Target, a pentapeptide repeat-containing protein from Aurantimonadaceae (possibly a single domain of it): MNFNVRPLAEARPPHEFDFEGAVLRTLDFTGINFTSANLKRTDARKTIFARVNFRNADLTGADLRGADLTGARNLTIEQLQSAVIDETTRLPDYIDRSKLTLAAAG

Starting design, a 76-residue minibinder: MKYSLKVKTKKDSEGNESIHVYITDKKGKQYRYWFDKNGLYKDPDIPKEIDDLAKSKGLKDDAKWLKILTEVIAEL

Backbone model:
């Protein structure tokens, strides 16, 4: 048993956080809880997402080139494949990069 | 949640970007914070509970401003 697990109902808020299309370049979101956040088509190049919780977040079309996702939690291959990533995107240790299609240089 | 939060980016004719945070209460009244080339601004009628909690979390003109506002709304 894990006594520090947050209840799923409390970890699944409504989509009140709508960042769709926002320019987030270089902002620092270290440790933030983005559970169920709408991050579609954000310009998140070089954004700091270290230790961010991405459970059920929608990253479709988000530009994550150069972003720092080290220590990010609940991030999935499907979420990353829906986004734009390249070799400069820093990923958490549990992500197998060989299963990802990276954006071409440029 | 007591409030919802929406973020929009705008660009002026000179290419200067601004980031606008719209906070909407359950009655549909909307309040704004925004960040432009001159810094971080807010509407004068921002609810006190939002303003006070944001200040206690250290809201200021730095890279964490939007994260802090997101946390404030999540807590209320």
């Amino acid at each position: 048993m894990n006594f520090n697990v947050r209840p799923l109902a409390e970890a699944r808020p409504p989509h009140e956080f709508d960042f769709e299309g926002a320019v987030l370049r270089t902002l620092d979101f270290t440790g933030i809880n983005f559970t169920s956040a709408n991050l579609k088509r954000t310009d998140a190049r070089k954004t700091i997402f270290a230790r961010v919780n991405f459970r059920n977040a929608d990253l479709t079309g988000a530009d994550l080139r150069g972003a720092d996702l080290t220590g990010a939690r609940n991030l999935t291959i499907e979420q990353l494949q829906s986004a734009v990533i390249d070799e400069t995107t820093r990923l958490p240790d549990y992500i197998d990069r060989s299963k990802l299609t990276l954006a071409a240089a440029g | 949640m007591k409030y919802s939060l929406k973020v929009k980016t705008k660009k002026d004719s000179e290419g200067n970007e601004s980031i606008h945070v719209y906070i909407t209460d359950k009655k549909g009244k909307q309040y704004r914070y925004w960040f432009d080339k001159n810094g971080l601004y807010k509407d004068p009628d921002i609810p006190k509970e939002i303003d006070d909690l944001a200040k206690s979390k250290g809201l200021k003109d730095d890279a964490k401003w939007l994260k802090i506002l997101t946390e404030v709304i999540a807590e209320l």

The site lay in target loops, roughly from H15 to F34. The binder's first strand paired with the target backbone at D18, with binder L5 and V7 against target F17, F19 and A22. Its second helix laid L66, K67, T70, I73 and A74 over target F17, F19, L27, F29 and I32. All structures and changes in binding described here were computed, and none was checked by measurement.

Trial 1, L5→N/T9→V, was predicted to be damaging, and no reliable pose emerged. Binder L5 had rested on target F17 and F19, while T9 had hydrogen-bonded to the backbone of target V23. Asparagine is a poor partner for aromatic rings and valine lacks a hydroxyl, so either change could have loosened the strand.

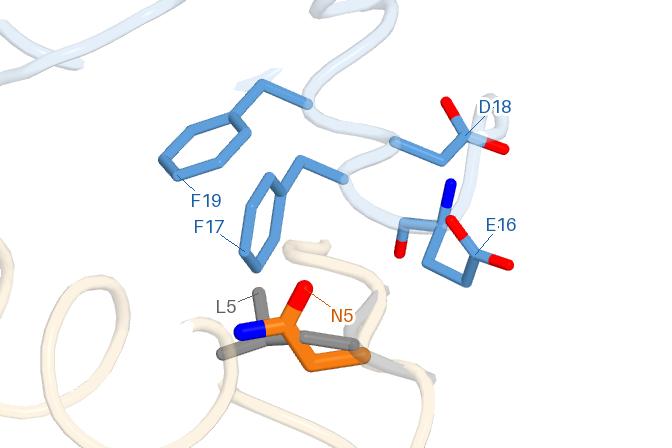
L5→N overlaid on the earlier pose near target F17 and F19, with the old side chain gray, the new one orange and target residues blue. In every panel, a dashed line is a polar contact in that particular model; the text counts only contacts that most of the models share.

Trial 2 tested E17→G/T70→E, a pair predicted to be damaging. The model could not place the binder with confidence. Glycine could not keep binder E17's salt bridge to target R25, and glutamate put a charge where binder T70 had met hydrophobic target F17 and I32.

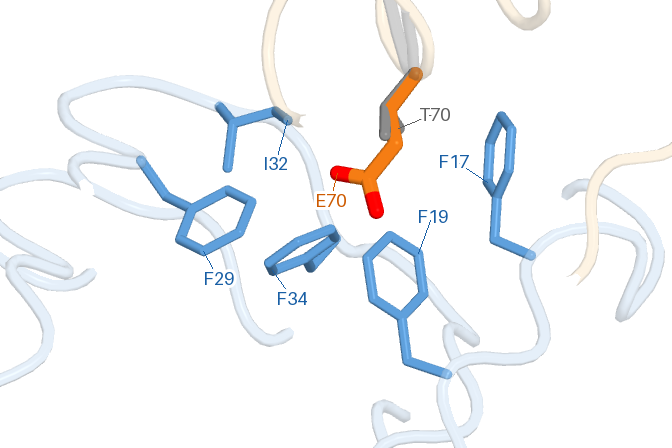
T70→E overlaid on the earlier pose, with target F17, F19 and I32.

In trial 3, L5→Q/K6→E was predicted to be damaging and left the pose uncertain. Binder position 5 again turned polar beside the target's phenylalanines. Binder K6 had formed a salt bridge with target D18, which glutamate would be expected to repel.

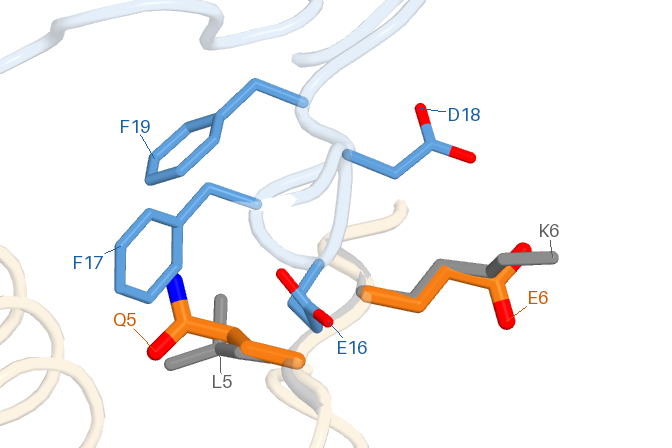
L5→Q/K6→E overlaid on the earlier pose beside target E16 through F19.

Trial 4, K37→E/A63→P, was predicted to be advantageous and became the current lead. Binder position 37 had no steady target contact before or after, and P63 kept alanine's backbone hydrogen bond to target D28. Proline may have stiffened the loop entering the second helix, although its effect was not isolated.

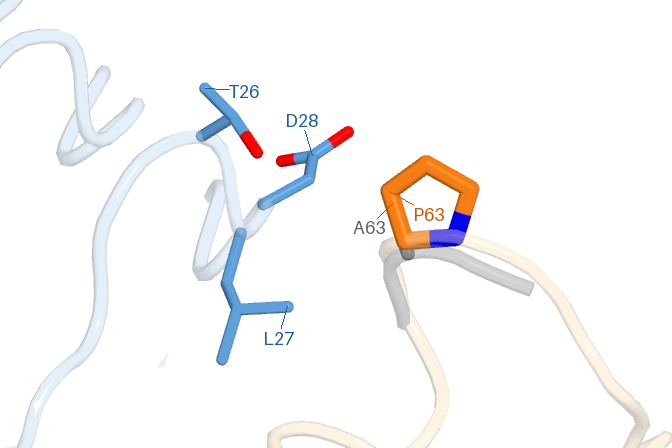
A63→P beside target T26, L27 and D28.

For trial 5, V7→I/K64→Q, the prediction was strongly damaging, with no dependable pose. Binder V7 had paired with the backbone of target D18 and fitted against F19 and A22, where isoleucine's extra carbon may have been too much. Glutamine also removed the positive charge from binder position 64, which had leaned on target D28.

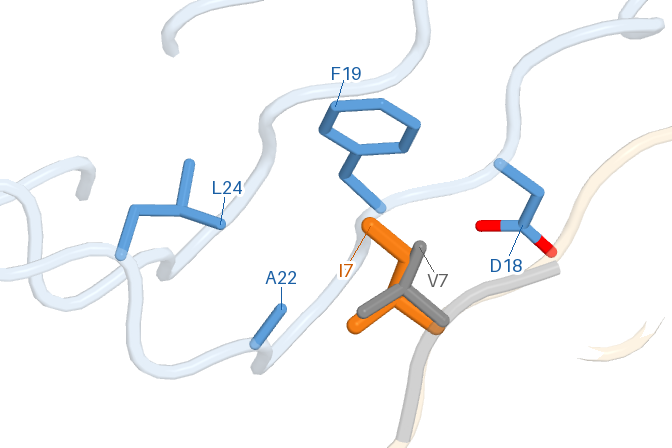
V7→I among target D18, F19, A22 and L24.

Trial 6 combined L5→Q/E71→D and was predicted to be severely damaging. The binder found no well-defined position. Besides losing the leucine against target F17 and F19, it had a shorter side chain at 71, perhaps unable to reach target I32 as glutamate had.

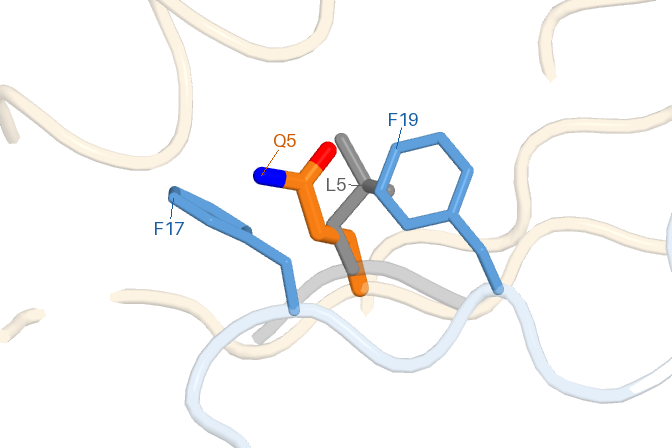
L5→Q overlaid on the earlier pose, with target F17 and F19.

Trial 7, E14→K/Y31→W, was predicted to be strongly advantageous and was carried forward. Neither binder position touched the target steadily, with old or new side chains. Elsewhere, binder A74 gained a backbone hydrogen bond to target H15. That hinted at a small adjustment in fit, but the contacts did not explain so large a gain.

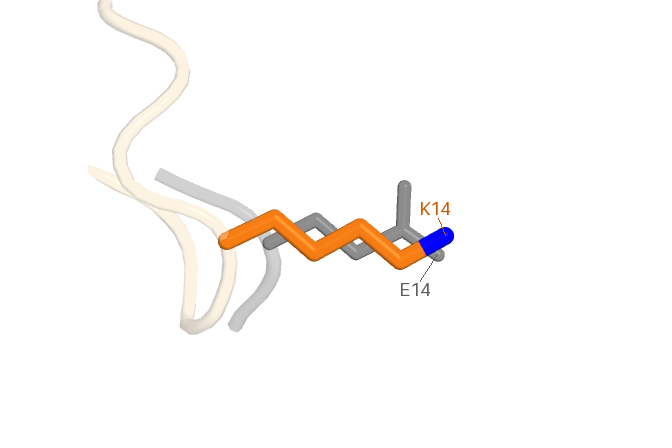
E14→K in a binder loop, with no target residue near enough to draw.

In trial 8, K27→N/P44→A was predicted to be advantageous, and the current lead took on both substitutions. These binder loop positions stayed without stable target contacts, so the interface offered no explanation.

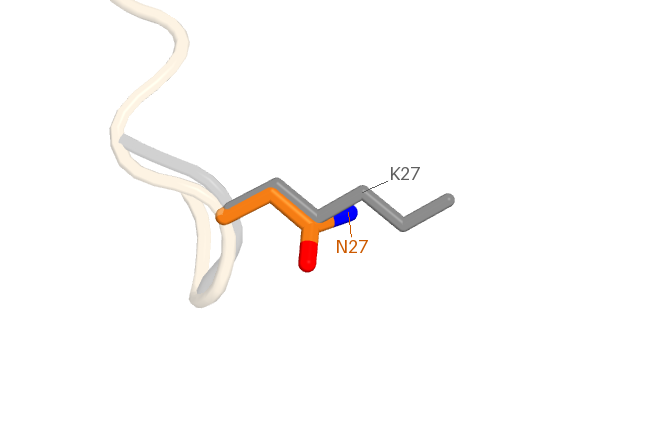
K27→N, with no target residue within drawing range.

Trial 9 introduced F35→K/Y41→H, which was predicted to be advantageous and was also kept. Both positions, on the binder's third and fourth strands, became more polar without engaging the target. Any benefit was presumably indirect.

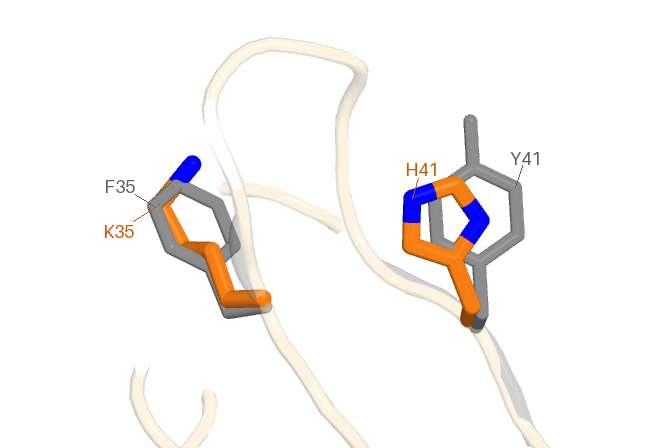
F35→K/Y41→H, with no target residue close enough to show.

Trial 10, P63→Q/L66→F, was predicted to be highly damaging and yielded no trustworthy pose. Binder L66 had nestled among target F19, L27 and F29, where a rigid ring may not have fitted. Glutamine also removed proline's constraint on the binder backbone that bonded to target D28.

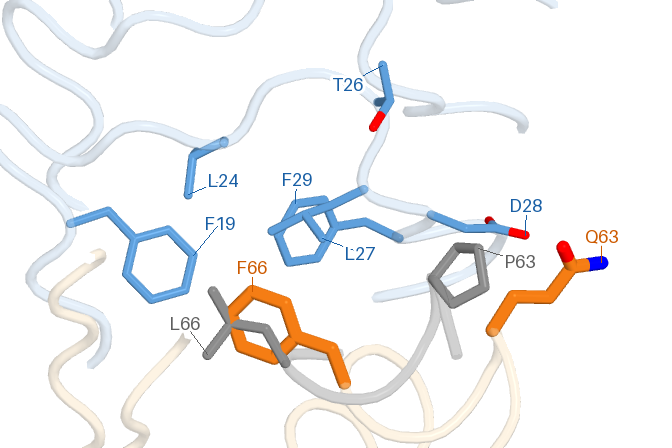
P63→Q/L66→F near target F19, L27, D28 and F29.

With E17→Q/K64→T, trial 11 was predicted to be strongly damaging. Binder Q17 lost the salt bridge to target R25, instead touching target A22 and V23 and hydrogen-bonding to the V23 backbone. Binder T64 still rested on target D28. The pose shifted: binder K6 and V7 engaged target E16, while binder L5 lost its backbone bond to target D18 and its contact with F19. The strand had apparently slipped out of register.

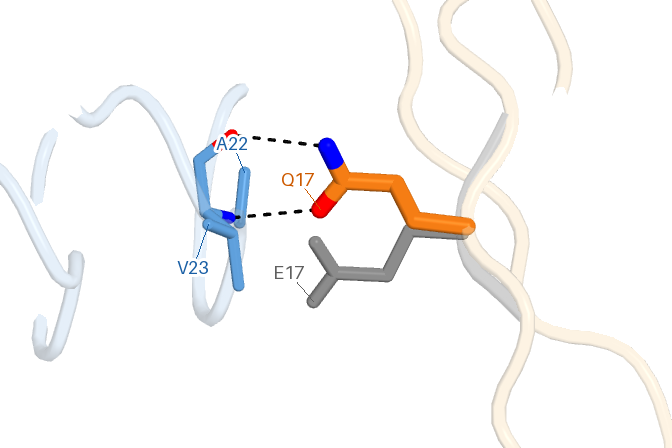
E17→Q beside target A22 and V23, with the old binder overlaid on the new pose.

Trial 12, E17→D/L66→Y, was predicted to be severely damaging. The shorter binder D17 no longer held target V23 or R25. Binder Y66 kept target L27 and F29 and hydrogen-bonded to the D28 backbone, but lost F19. Binder K6 lost its salt bridge to target D18, and V7 its bond to that residue's backbone. New contacts, including a salt bridge from binder K64 to target D28, evidently did not compensate.

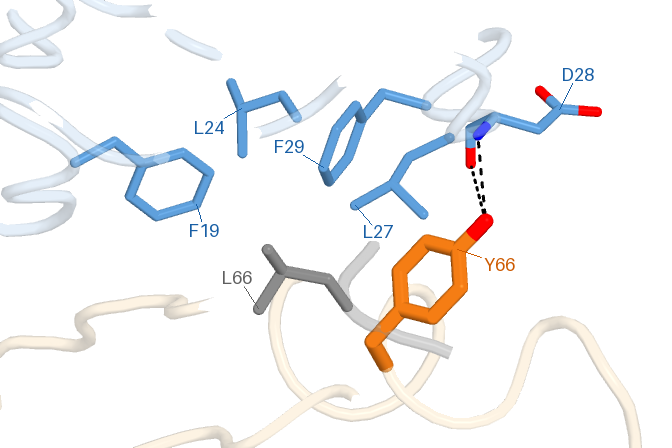
L66→Y among target F19, L24, L27, D28 and F29.

The prediction for trial 13, E71→K/A74→V, was strongly damaging. Binder K71 gave up glutamate's contact with target I32. Binder V74 still touched target F17, but binder I73 lost that ring and T70 lost target F19. The branched valine may have propped the helix away from the surface.

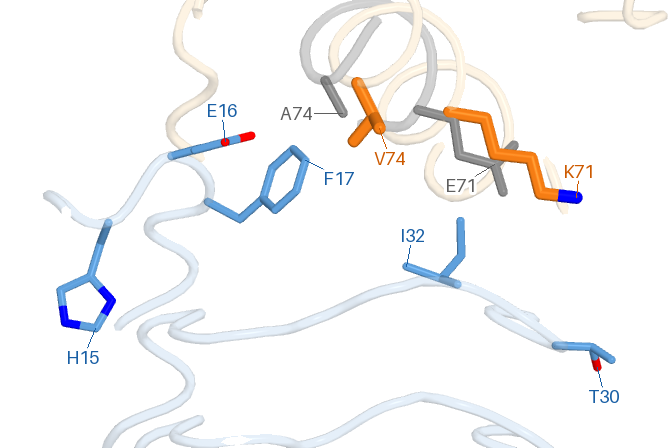
E71→K/A74→V near target H15, F17, T30 and I32.

Trial 14 paired L5→R/P63→L and was predicted to be highly damaging, with the pose unresolved. Binder L5 had been bonded to the backbone of target E16 and D18, its side chain against F17 and F19. Arginine brought a charge to that nonpolar patch, while leucine probably loosened the binder loop beside target D28.

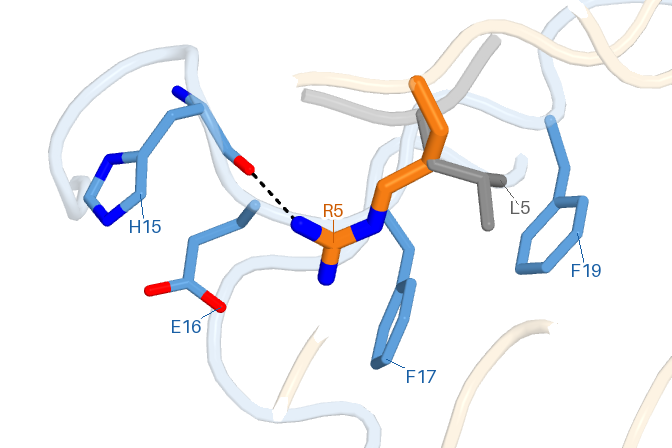
L5→R beside target H15, E16, F17 and F19.

In trial 15, E17→H/I19→L was predicted to be tolerated, with about the same outcome as the current lead, which stayed in place. Binder H17 only grazed target V23 and R25. Binder L19, like isoleucine before it, brushed target V23 and L27, and now A22 as well. Binder T70 lost target F19. The salt bridge to R25 therefore seemed dispensable, at least in this combination.

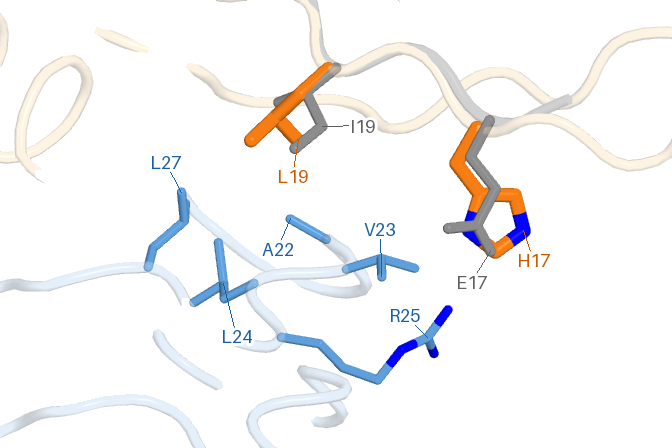
E17→H/I19→L near target A22, V23, R25 and L27.

Trial 16, K64→R/K67→P, was predicted to be damaging. Binder R64 added a salt bridge to target D28 and hydrogen bonds to the D28 and T30 backbone. Binder P67 touched target D28, F29 and I32 but lacked lysine's hydrogen bond to T30, and binder T70 lost target I32. Proline may have distorted the helix enough to outweigh arginine's new bonds.

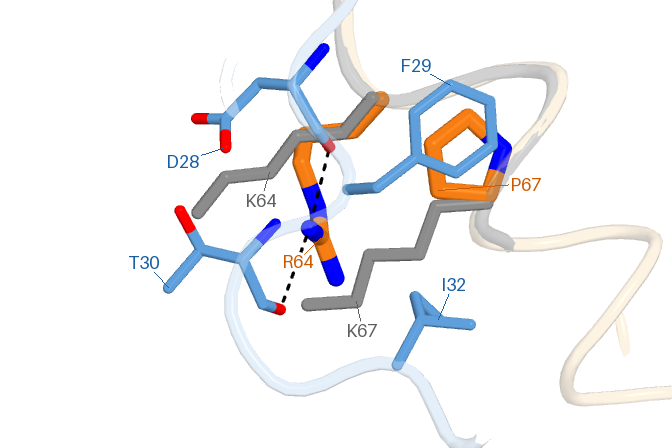
K64→R/K67→P beside target D28, F29, T30 and I32.

Trial 17 tested L66→F/E71→D, predicted to be severely damaging, and no convincing pose was found. A ring again replaced the binder leucine among target F19, L27 and F29, and the side chain facing target I32 was shortened. Crowding at the first site and lost reach at the second were both plausible.

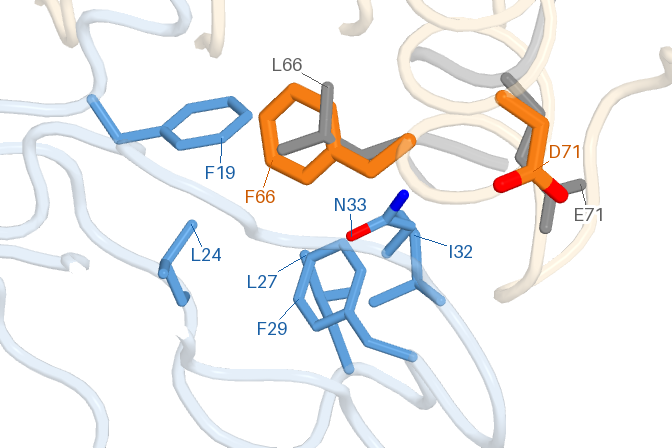
L66→F/E71→D near target F19, L27, F29 and I32.

The best design overall came from trial 9 and carried E14→K/K27→N/Y31→W/F35→K/K37→E/Y41→H/P44→A/A63→P. It was predicted to be far better than the start, with a confidently modelled interface.

Final design: MKYSLKVKTKKDSKGNESIHVYITDKNGKQWRYWKDENGLHKDADIPKEIDDLAKSKGLKDDPKWLKILTEVIAEL

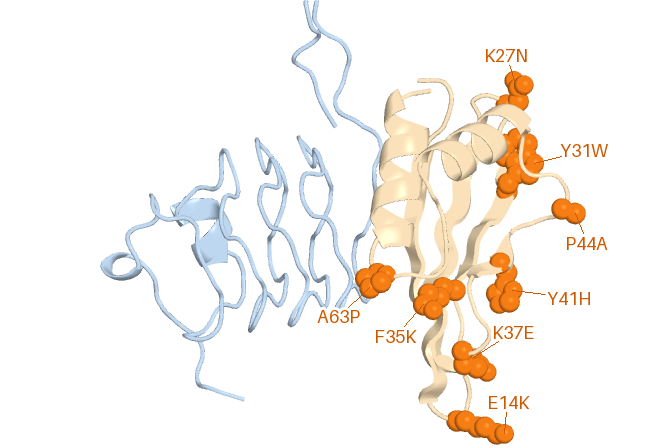
The final complex, with the target pale blue, the binder pale orange and side chains that differ from the start as orange spheres.

For this target, the predictions favored a strand paired with the backbone of target E16 and D18, and a helix covering the neighboring hydrophobic residues. On the binder strand, they favored leucine at 5 against target F17 and F19, lysine at 6 for D18, compact valine at 7 against F19 and A22, and threonine at 9 for the V23 backbone. Binder E17 reached target R25, though histidine was tolerated there alongside I19→L.

At the entry to the binder helix, the favored arrangement had P63 and K64 against target D28. Along the helix, it had leucine at 66 among target F19, L27 and F29, lysine at 67 reaching the T30 backbone, and glutamate at 71 against I32. Uncharged T70, hydrophobic I73 and small A74 covered target F17.

The predictions argued against polar or charged residues at binder position 5, acids at 6 or 70, aromatic rings at 66, proline at 67, extra bulk at 7 or 74, and replacing P63 or E71. Because every trial changed two positions, each of these preferences remained an inference. The predicted gains came from keeping the contact residues, apart from A63→P, and varying positions outside the interface.